The target is a DUF4325 domain-containing protein, possibly a single domain of it: MSKLKYDFAKEFTDTPGPRYKKLGSFSGEEFREILRDLLKRYEKIEIDGSGIRSSFSPSFLSEAFSPLCQEMGEEYFFDRVSLISSKNPKLKEKFEFYSKNLQ

The starting binder is a nanobody, numbered sequentially along its chain: EVQLVESGGGLVQPGGSLRLSCAASDYTVIIYRMGWYRQAPGKGREFVAAITYGGSTNYADSVKGRFTISRDNSKNTVYLQMNSLRAEDTAVYYCAAARGSSTRFDYWGQGTQVTVSS

A model of the two together, with the target as the first chain:
Amino acid sequence: MSKLKYDFAKEFTDTPGPRYKKLGSFSGEEFREILRDLLKRYEKIEIDGSGIRSSFSPSFLSEAFSPLCQEMGEEYFFDRVSLISSKNPKLKEKFEFYSKNLQ
Amino acid sequence: EVQLVESGGGLVQPGGSLRLSCAASDYTVIIYRMGWYRQAPGKGREFVAAITYGGSTNYADSVKGRFTISRDNSKNTVYLQMNSLRAEDTAVYYCAAARGSSTRFDYWGQGTQVTVSS
Repeated sequence: MSKLKYDFAKEFTDTPGPRYKKLGSFSGEEFREILRDLLKRYEKIEIDGSGIRSSFSPSFLSEAFSPLCQEMGEEYFFDRVSLISSKNPKLKEKFEFYSKNLQ
Repeated sequence: EVQLVESGGGLVQPGGSLRLSCAASDYTVIIYRMGWYRQAPGKGREFVAAITYGGSTNYADSVKGRFTISRDNSKNTVYLQMNSLRAEDTAVYYCAAARGSSTRFDYWGQGTQVTVSS
């Protein structure tokens, strides 16, 4: 079983960006592309968001995660992917909400 | 640890073309940025081009319109298509890579020689 603990701030950005690549750097769209490729390599991916200096917006979360959640189905997607933060215990709930709800 | 291996260098006449490749190996996560630098004899290392995972590119003014950077994310390989080569482009070309958080390139290849001469 291959599991990845992904340090979001180190590997991607400490300031999550807008919904789409055309709107700015470090977008939800760009992170979705990264996550899709990571899912080809690892069975489980725990994304650690503790290192960010800002917050994960609804538009970022929806764009990064909702298309994959729809493609894979909720049960399978959440078995393989989680987003957590030691600084923000509510992040997991927000992640699950926006993964299921395109906003 | 990321290891970078360049290929594609050589001798070419002015106005000619070369395509450089750089494959990244021995890594466990996605490499966010890849790029090319060059160093001519007696000069400092100079930025040439860079590309992010999502495809955003940046070029030195001296190569805009002549060089094109691209990448194949499935192979973690970056390419530099060099057209309309000039004597001034003669240098050792280095592949470079960085994680998203880095303000500098953290990983470097050993370099490949490009020589533009009659």

All structures and effects described here are predictions from a model, and none has been checked by experiment.

What happens when the binder's CDR1 changes from I to P at position 30?

The edit is predicted to improve binding, and this design becomes the reference, the best so far against which the next step is compared. The isoleucine lies against the target's helical residues I34 and L38, and proline keeps both contacts while adding D37. Next door, the binder's V29 gains contact with the target's Y6 and L38, although its Y53 loses a hydrogen bond to D37. Proline restricts the backbone, so it may hold CDR1 in a shape that suits this largely nonpolar patch.

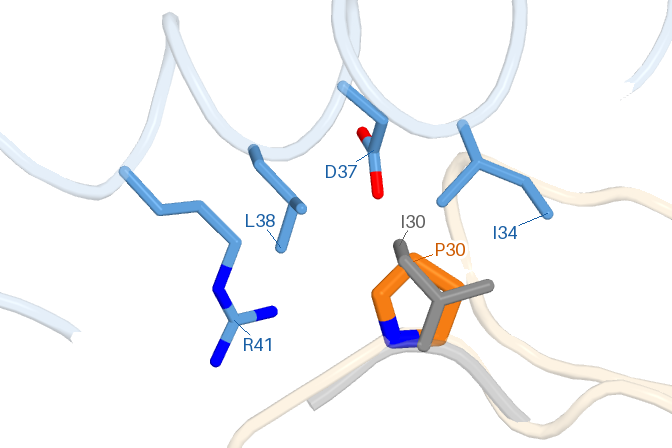
I to P at position 30 is shown with I34, D37, L38 and R41, with the old side chain in gray, the new one in orange and the target's residues in blue. These views use one predicted model apiece and draw its polar contacts as dashes; the text follows the consensus of the predictions, so the two can differ.

What does Y to N at position 27, also in CDR1, do?

Predicted binding is impaired, so the tyrosine stays. Y27 rests against the target's R41 and also reaches it with a backbone hydrogen bond. The smaller, polar asparagine keeps only that bond. Further along the loop, the binder's V29 and P30 lose their contacts with the target's L38 and D37, respectively. Two backbone hydrogen bonds gained by the other loops apparently do not compensate.

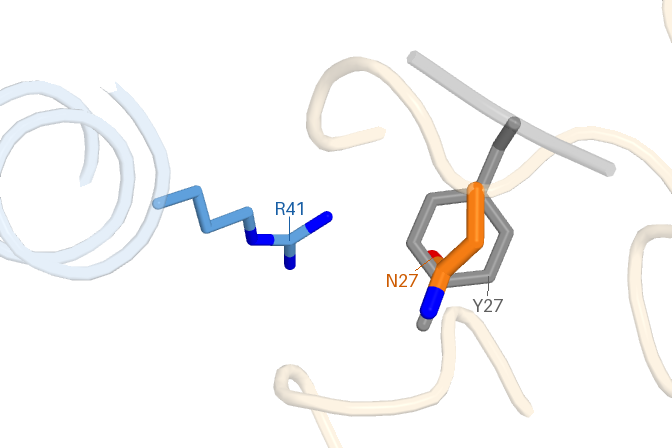
Y to N at position 27 is shown with the target's R41.

How does Y to P at position 27 compare?

It is predicted to leave binding about the same, and the reference is unchanged. Proline only grazes the target's R41, giving up both the ring contact and the backbone hydrogen bond, while the binder's Y53 regains its bond to the target's D37. The aromatic ring therefore seems dispensable. The same V29 and P30 contacts disappear as with asparagine, so those losses do not explain why the two edits fare differently.

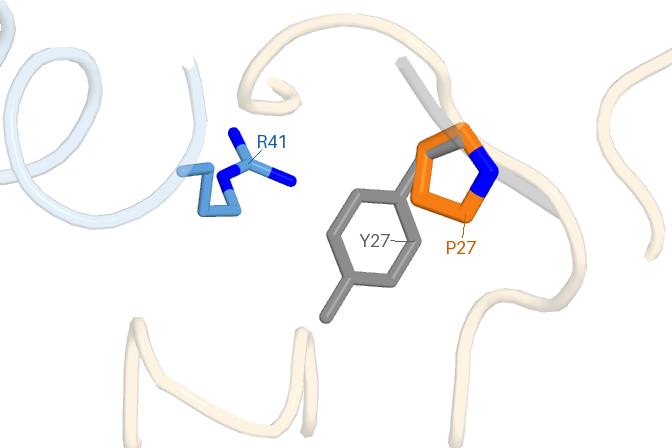
Y to P at position 27 is shown beside the target's R41.

What follows from R to F at position 99, in CDR3?

This step is predicted to impair binding and is dropped. The binder's R99 lies against the target's K10 and E11, forming a salt bridge with E11 despite the nearby positive charge of K10. Phenylalanine touches only E11 and cannot pair with its charge. A long, flexible, positive side chain probably suits this charged stretch of helix better than a neutral ring does.

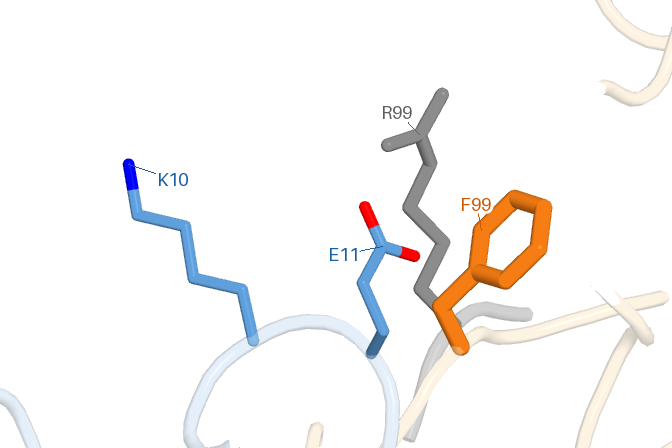
R to F at position 99 is shown with the target's K10 and E11.

What is the effect of S to D at position 56, in CDR2?

Binding is predicted to improve, and the design with P30 and D56 becomes the reference. The serine has no lasting contact with the target, and aspartate merely brushes the target's S25. Over in CDR3, the binder's S101 trades contacts with the target's F12 and T13 for hydrogen bonds and packing with K10, while R99 loses its salt bridge. The added negative charge might suit the neighborhood of the target's K21, but no such pairing appears, and the contacts leave the gain unexplained.

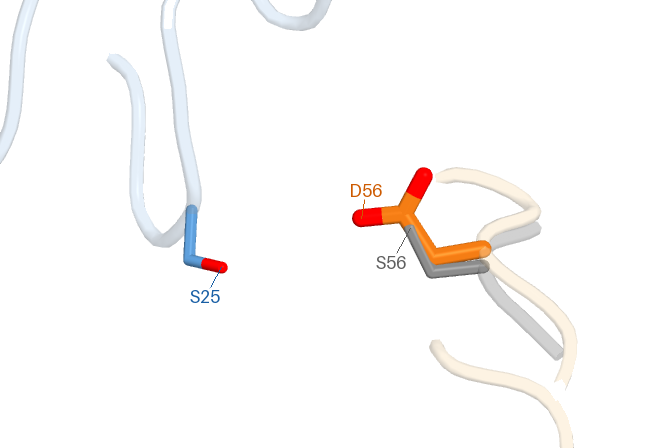
S to D at position 56 is shown with the target's S25.

With D56 in place, what does Y to N at position 27 do?

It is again predicted to impair binding, and Y27 is retained. As before, asparagine keeps the backbone hydrogen bond to the target's R41 but no longer packs against it. The binder's V29 comes away from the target's L38, and P30 from I34 and D37, although R99 recovers its salt bridge. Since proline was tolerated here, the cost may reflect how asparagine affects the loop more than the absence of the ring.

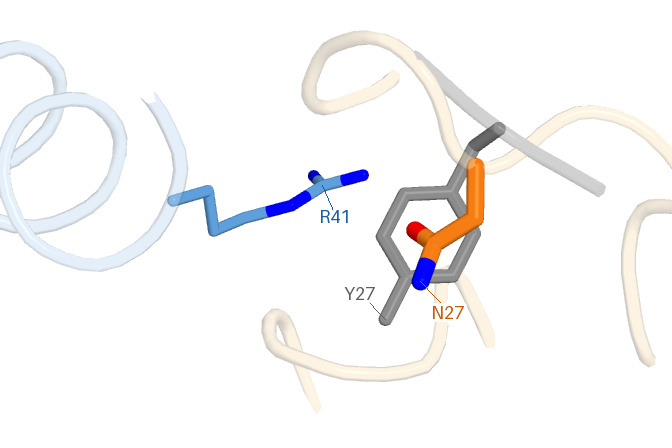
Y to N at position 27, in the design carrying D56, is shown with the target's R41.

How does the binder respond to Y to K at position 53, in CDR2?

The edit is predicted to impair binding severely, and it is discarded. Y53 lies against the target's E33 and I34, whereas with lysine the model cannot place the binder reliably, so there are no new contacts to read. A positive charge might seem a natural partner for the acidic E30, E33 and D37 on this target helix. The result suggests that a broad ring lying against the helix matters more than matching its charge.

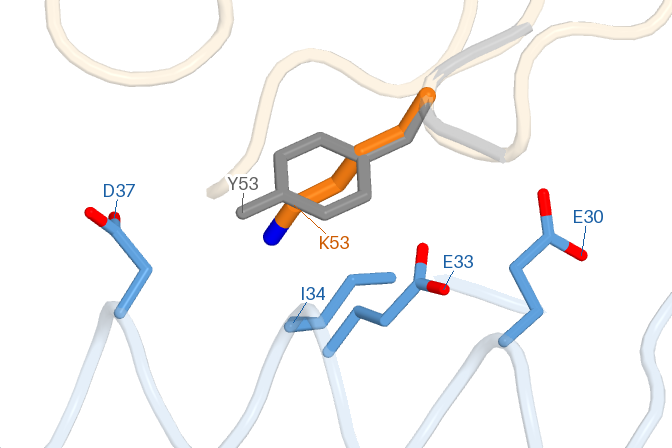
Y to K at position 53, with the variant laid onto the earlier design's pose, is shown with the target's E30, E33, I34 and D37.

What about P to I at position 30, which restores the starting residue?

A large loss of binding is predicted, so proline remains. P30 touches the target's I34, D37 and L38, while isoleucine now reaches only L38. The binder's Y27 also stops packing against the target's R41, and V29 leaves L38. A regained hydrogen bond from Y53 and salt bridge from R99 do not rescue the design. This agrees with the first step and supports the idea that proline helps seat the surrounding loop.

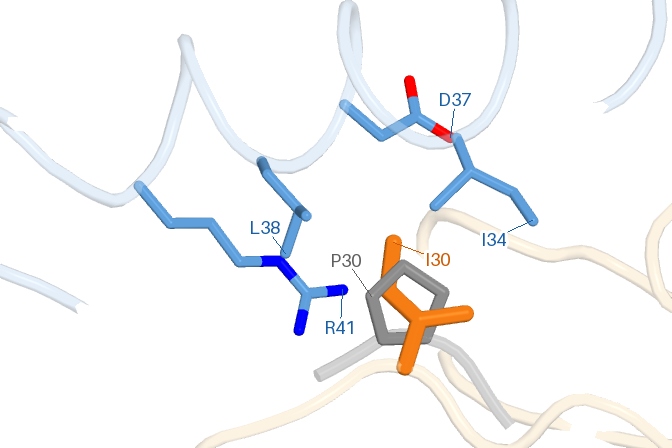
P to I at position 30 is shown with the target's I34, D37, L38 and R41.

What comes of T to L at position 28, in CDR1?

Leucine is predicted to impair binding greatly, and the reference keeps threonine. The binder's T28 makes a backbone hydrogen bond to the target's Y42. Leucine preserves it and adds another to R41, and more polar contacts appear elsewhere. However, the binder's Y27 no longer lies against R41, and P30 loses the target's I34 and D37. The bulkier side chain may shift CDR1 out of its close fit, which extra hydrogen bonds need not make up for.

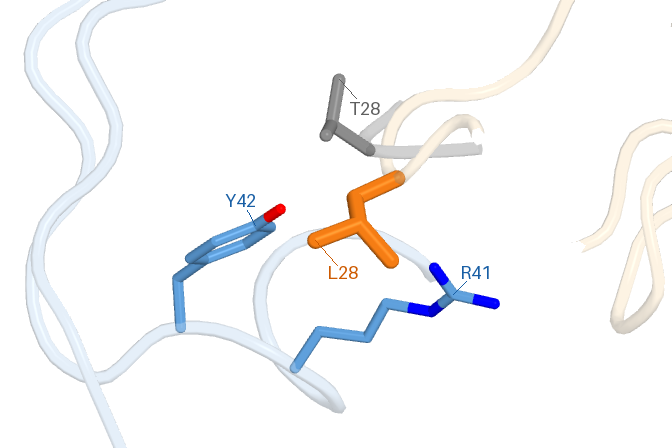
T to L at position 28 is shown with the target's R41 and Y42.

How does G to R at position 100, in CDR3, turn out?

Predicted binding is badly impaired, and the edit is set aside. The binder's G100 forms a hydrogen bond from its own backbone to that of the target's E11. With arginine, no trustworthy arrangement of the complex emerges. Glycine has no side chain and can adopt backbone angles that other residues resist, and either property could be what lets the two chains approach so closely.

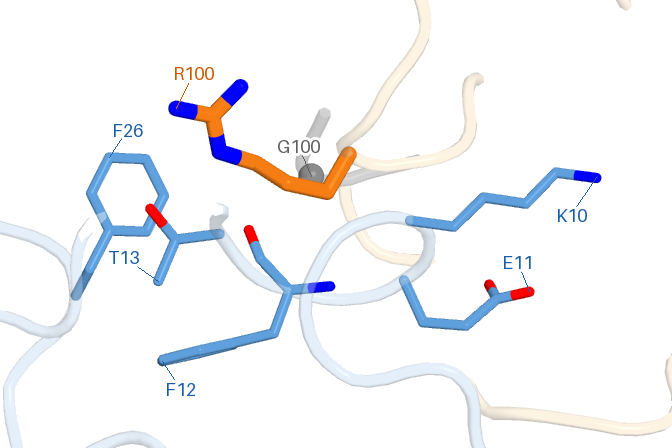
G to R at position 100 is shown with the target's K10, E11, F12, T13 and F26.

What does D to P at position 56 bring?

The model predicts that it impairs binding, so aspartate stays. Where the binder's D56 only skims the target's S25, proline makes real contact with K21. Some hydrogen bonds and the R99 salt bridge are gained too, while the binder's Y27 loses its packing against the target's R41. These contacts offer no clear explanation. Aspartate outperforms both serine and proline, which would fit a benefit from negative charge here, though it does not establish one.

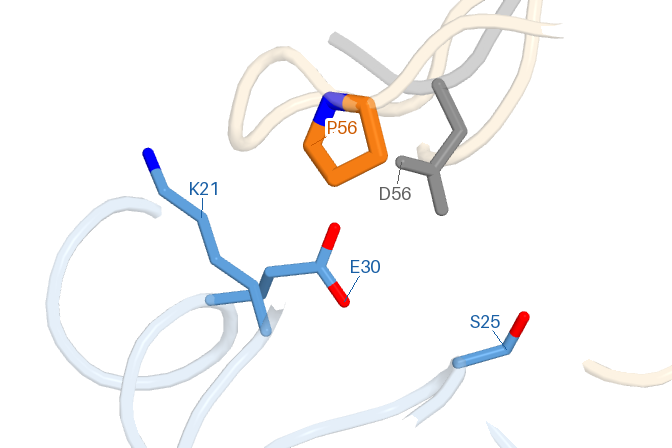
D to P at position 56 is shown with the target's K21, S25 and E30.

What happens with Y to F at position 53?

Phenylalanine is predicted to improve binding, and it joins P30 and D56 in the new reference. The edit removes only the hydroxyl, which makes no hydrogen bond to the target in the previous reference. The ring keeps its contacts with the target's E33 and I34 and adds D37, although the binder's P30 loses I34. Without a polar group to accommodate, the ring can plausibly settle more comfortably against I34 and the carbon portions of the acidic side chains.

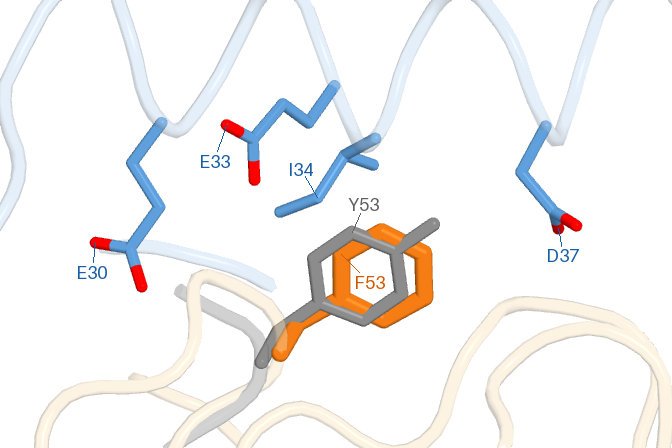
Y to F at position 53 is shown with the target's E30, E33, I34 and D37.

And F to N at position 53?

This is predicted to impair binding sharply, leaving F53 in place. Phenylalanine spans the target's E33, I34 and D37, but with asparagine the binder's position becomes too uncertain to describe. Asparagine is small and polar and offers little surface for packing. Taken with the lysine result, this points to a need for a large, nonpolar, probably aromatic side chain.

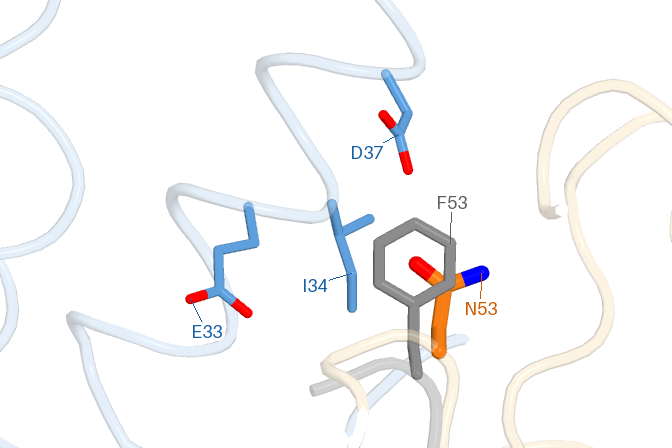
F to N at position 53 is shown with the target's E33, I34 and D37.

What is the result of Y to F at position 32, in CDR1?

Binding is predicted to be strongly impaired, and the tyrosine is kept. Both rings sit among the target's F12, F26, E30 and I34, but only tyrosine can hydrogen-bond to E30. The binder's S101 also shifts from the target's K10 toward F12, T13 and F26. The lost bond to E30 is the likeliest cause. The same chemical edit thus has opposite predicted effects at positions 32 and 53, apparently depending on whether the hydroxyl has a partner.

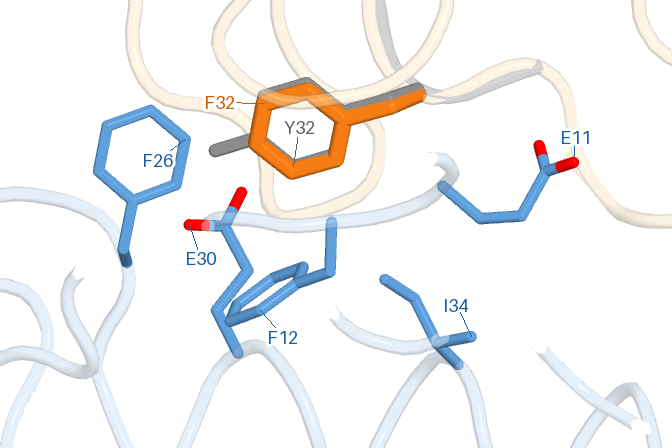
Y to F at position 32 is shown with the target's E11, F12, F26, E30 and I34.

How does R to E at position 99 fare?

Reversing the charge is predicted to impair binding heavily, so the reference stands. In that design, the binder's R99 lies against the target's K10 and E11 and again forms the salt bridge with E11. Glutamate could in principle pair with K10, but it hardly reaches it and loses E11 altogether. The binder's S101 also gives up its hydrogen bonds and packing with K10. Repulsion from E11 may add to the cost of losing arginine's contacts.

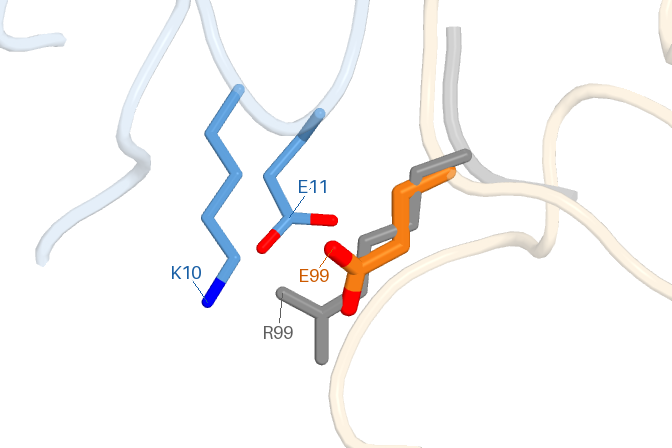
R to E at position 99 is shown with the target's K10 and E11.

What about R to Y at position 99?

Here the prediction is for greatly impaired binding, and arginine is retained. Tyrosine makes only glancing contact with the target's K10 and E11, with no salt bridge. The binder's S101 again lets go of K10, gaining a backbone hydrogen bond to the target's F12 instead. Every replacement tried here loses close contact with K10 as well as the positive charge, so arginine's shape and charge may both contribute.

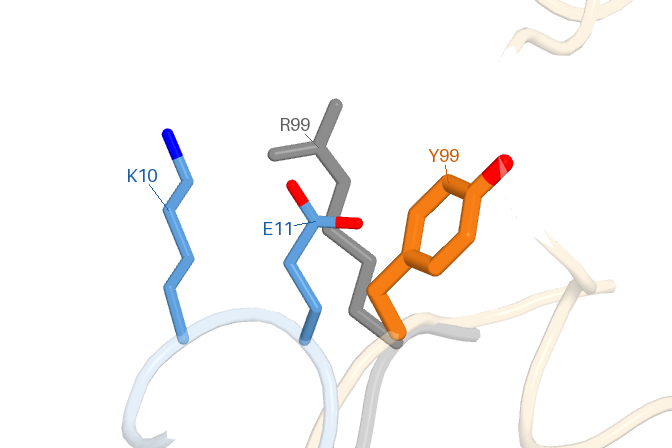
R to Y at position 99 is shown with the target's K10 and E11.

What does G to T at position 100 do?

It is predicted to impair binding drastically, and glycine stays. The binder's G100 pairs with the backbone of the target's E11, while the threonine variant yields no dependable placement on the target. Threonine is neutral and much smaller than arginine, yet it has the same outcome. That suggests the position needs glycine's compactness or backbone freedom.

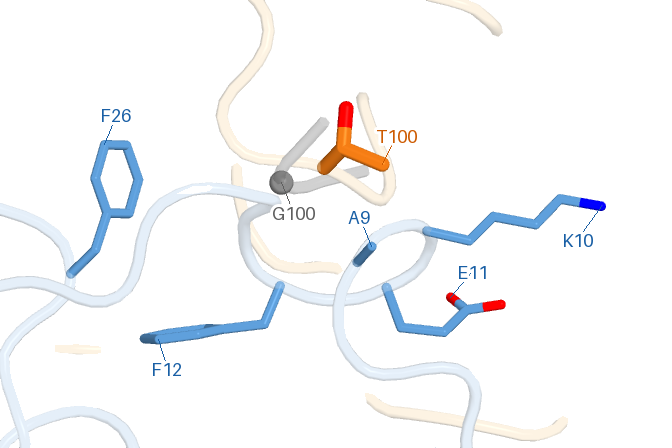
G to T at position 100 is shown with the target's A9, K10, E11, F12 and F26.

The best design overall carries three edits: I to P at position 30, S to D at position 56 and Y to F at position 53. It is predicted to bind far better than the starting nanobody, and its interface is modelled with confidence.

Its sequence is: EVQLVESGGGLVQPGGSLRLSCAASDYTVPIYRMGWYRQAPGKGREFVAAITFGGDTNYADSVKGRFTISRDNSKNTVYLQMNSLRAEDTAVYYCAAARGSSTRFDYWGQGTQVTVSS

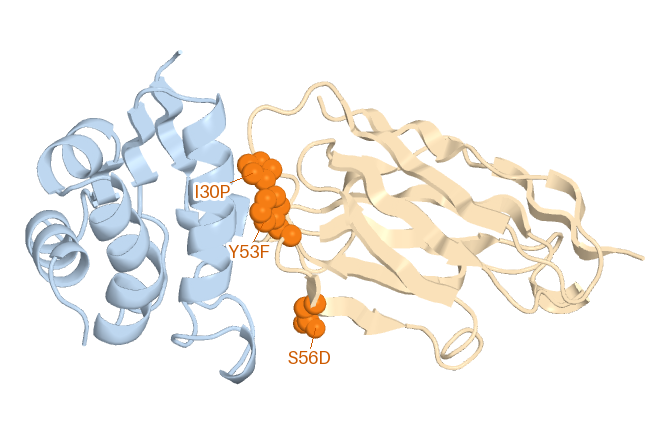
The whole final complex is shown with the target in pale blue, the binder in pale orange and the side chains that differ from the start as orange spheres.

So what does this target want from a binder?

The predictions favor close packing along the target helix that bears E30, E33, I34, D37 and L38. In CDR1, that means a rigid proline at position 30 against D37 and L38, and a tyrosine at 32 that nestles by the target's F12, F26 and I34 while bonding to E30. The binder's V29, never varied, adds contact with L4, Y6, E11 and L38. At 28, which bonds through its backbone to the target's Y42, threonine is preferred to the bulkier leucine.

In CDR2, the predictions favor a nonpolar aromatic ring at 53, supported by hydrogen bonds from the binder's T52 and G54 to the target's E30. They also favor aspartate at 56, for reasons the contacts do not reveal. In CDR3, they favor arginine at 99 facing the target's E11 and glycine at 100, with S101 hydrogen-bonded to the target's K10.

They argue against asparagine at 27, isoleucine at 30, removing the hydroxyl at 32, lysine or asparagine at 53, proline at 56, aromatic or acidic residues at 99, and adding a side chain at 100.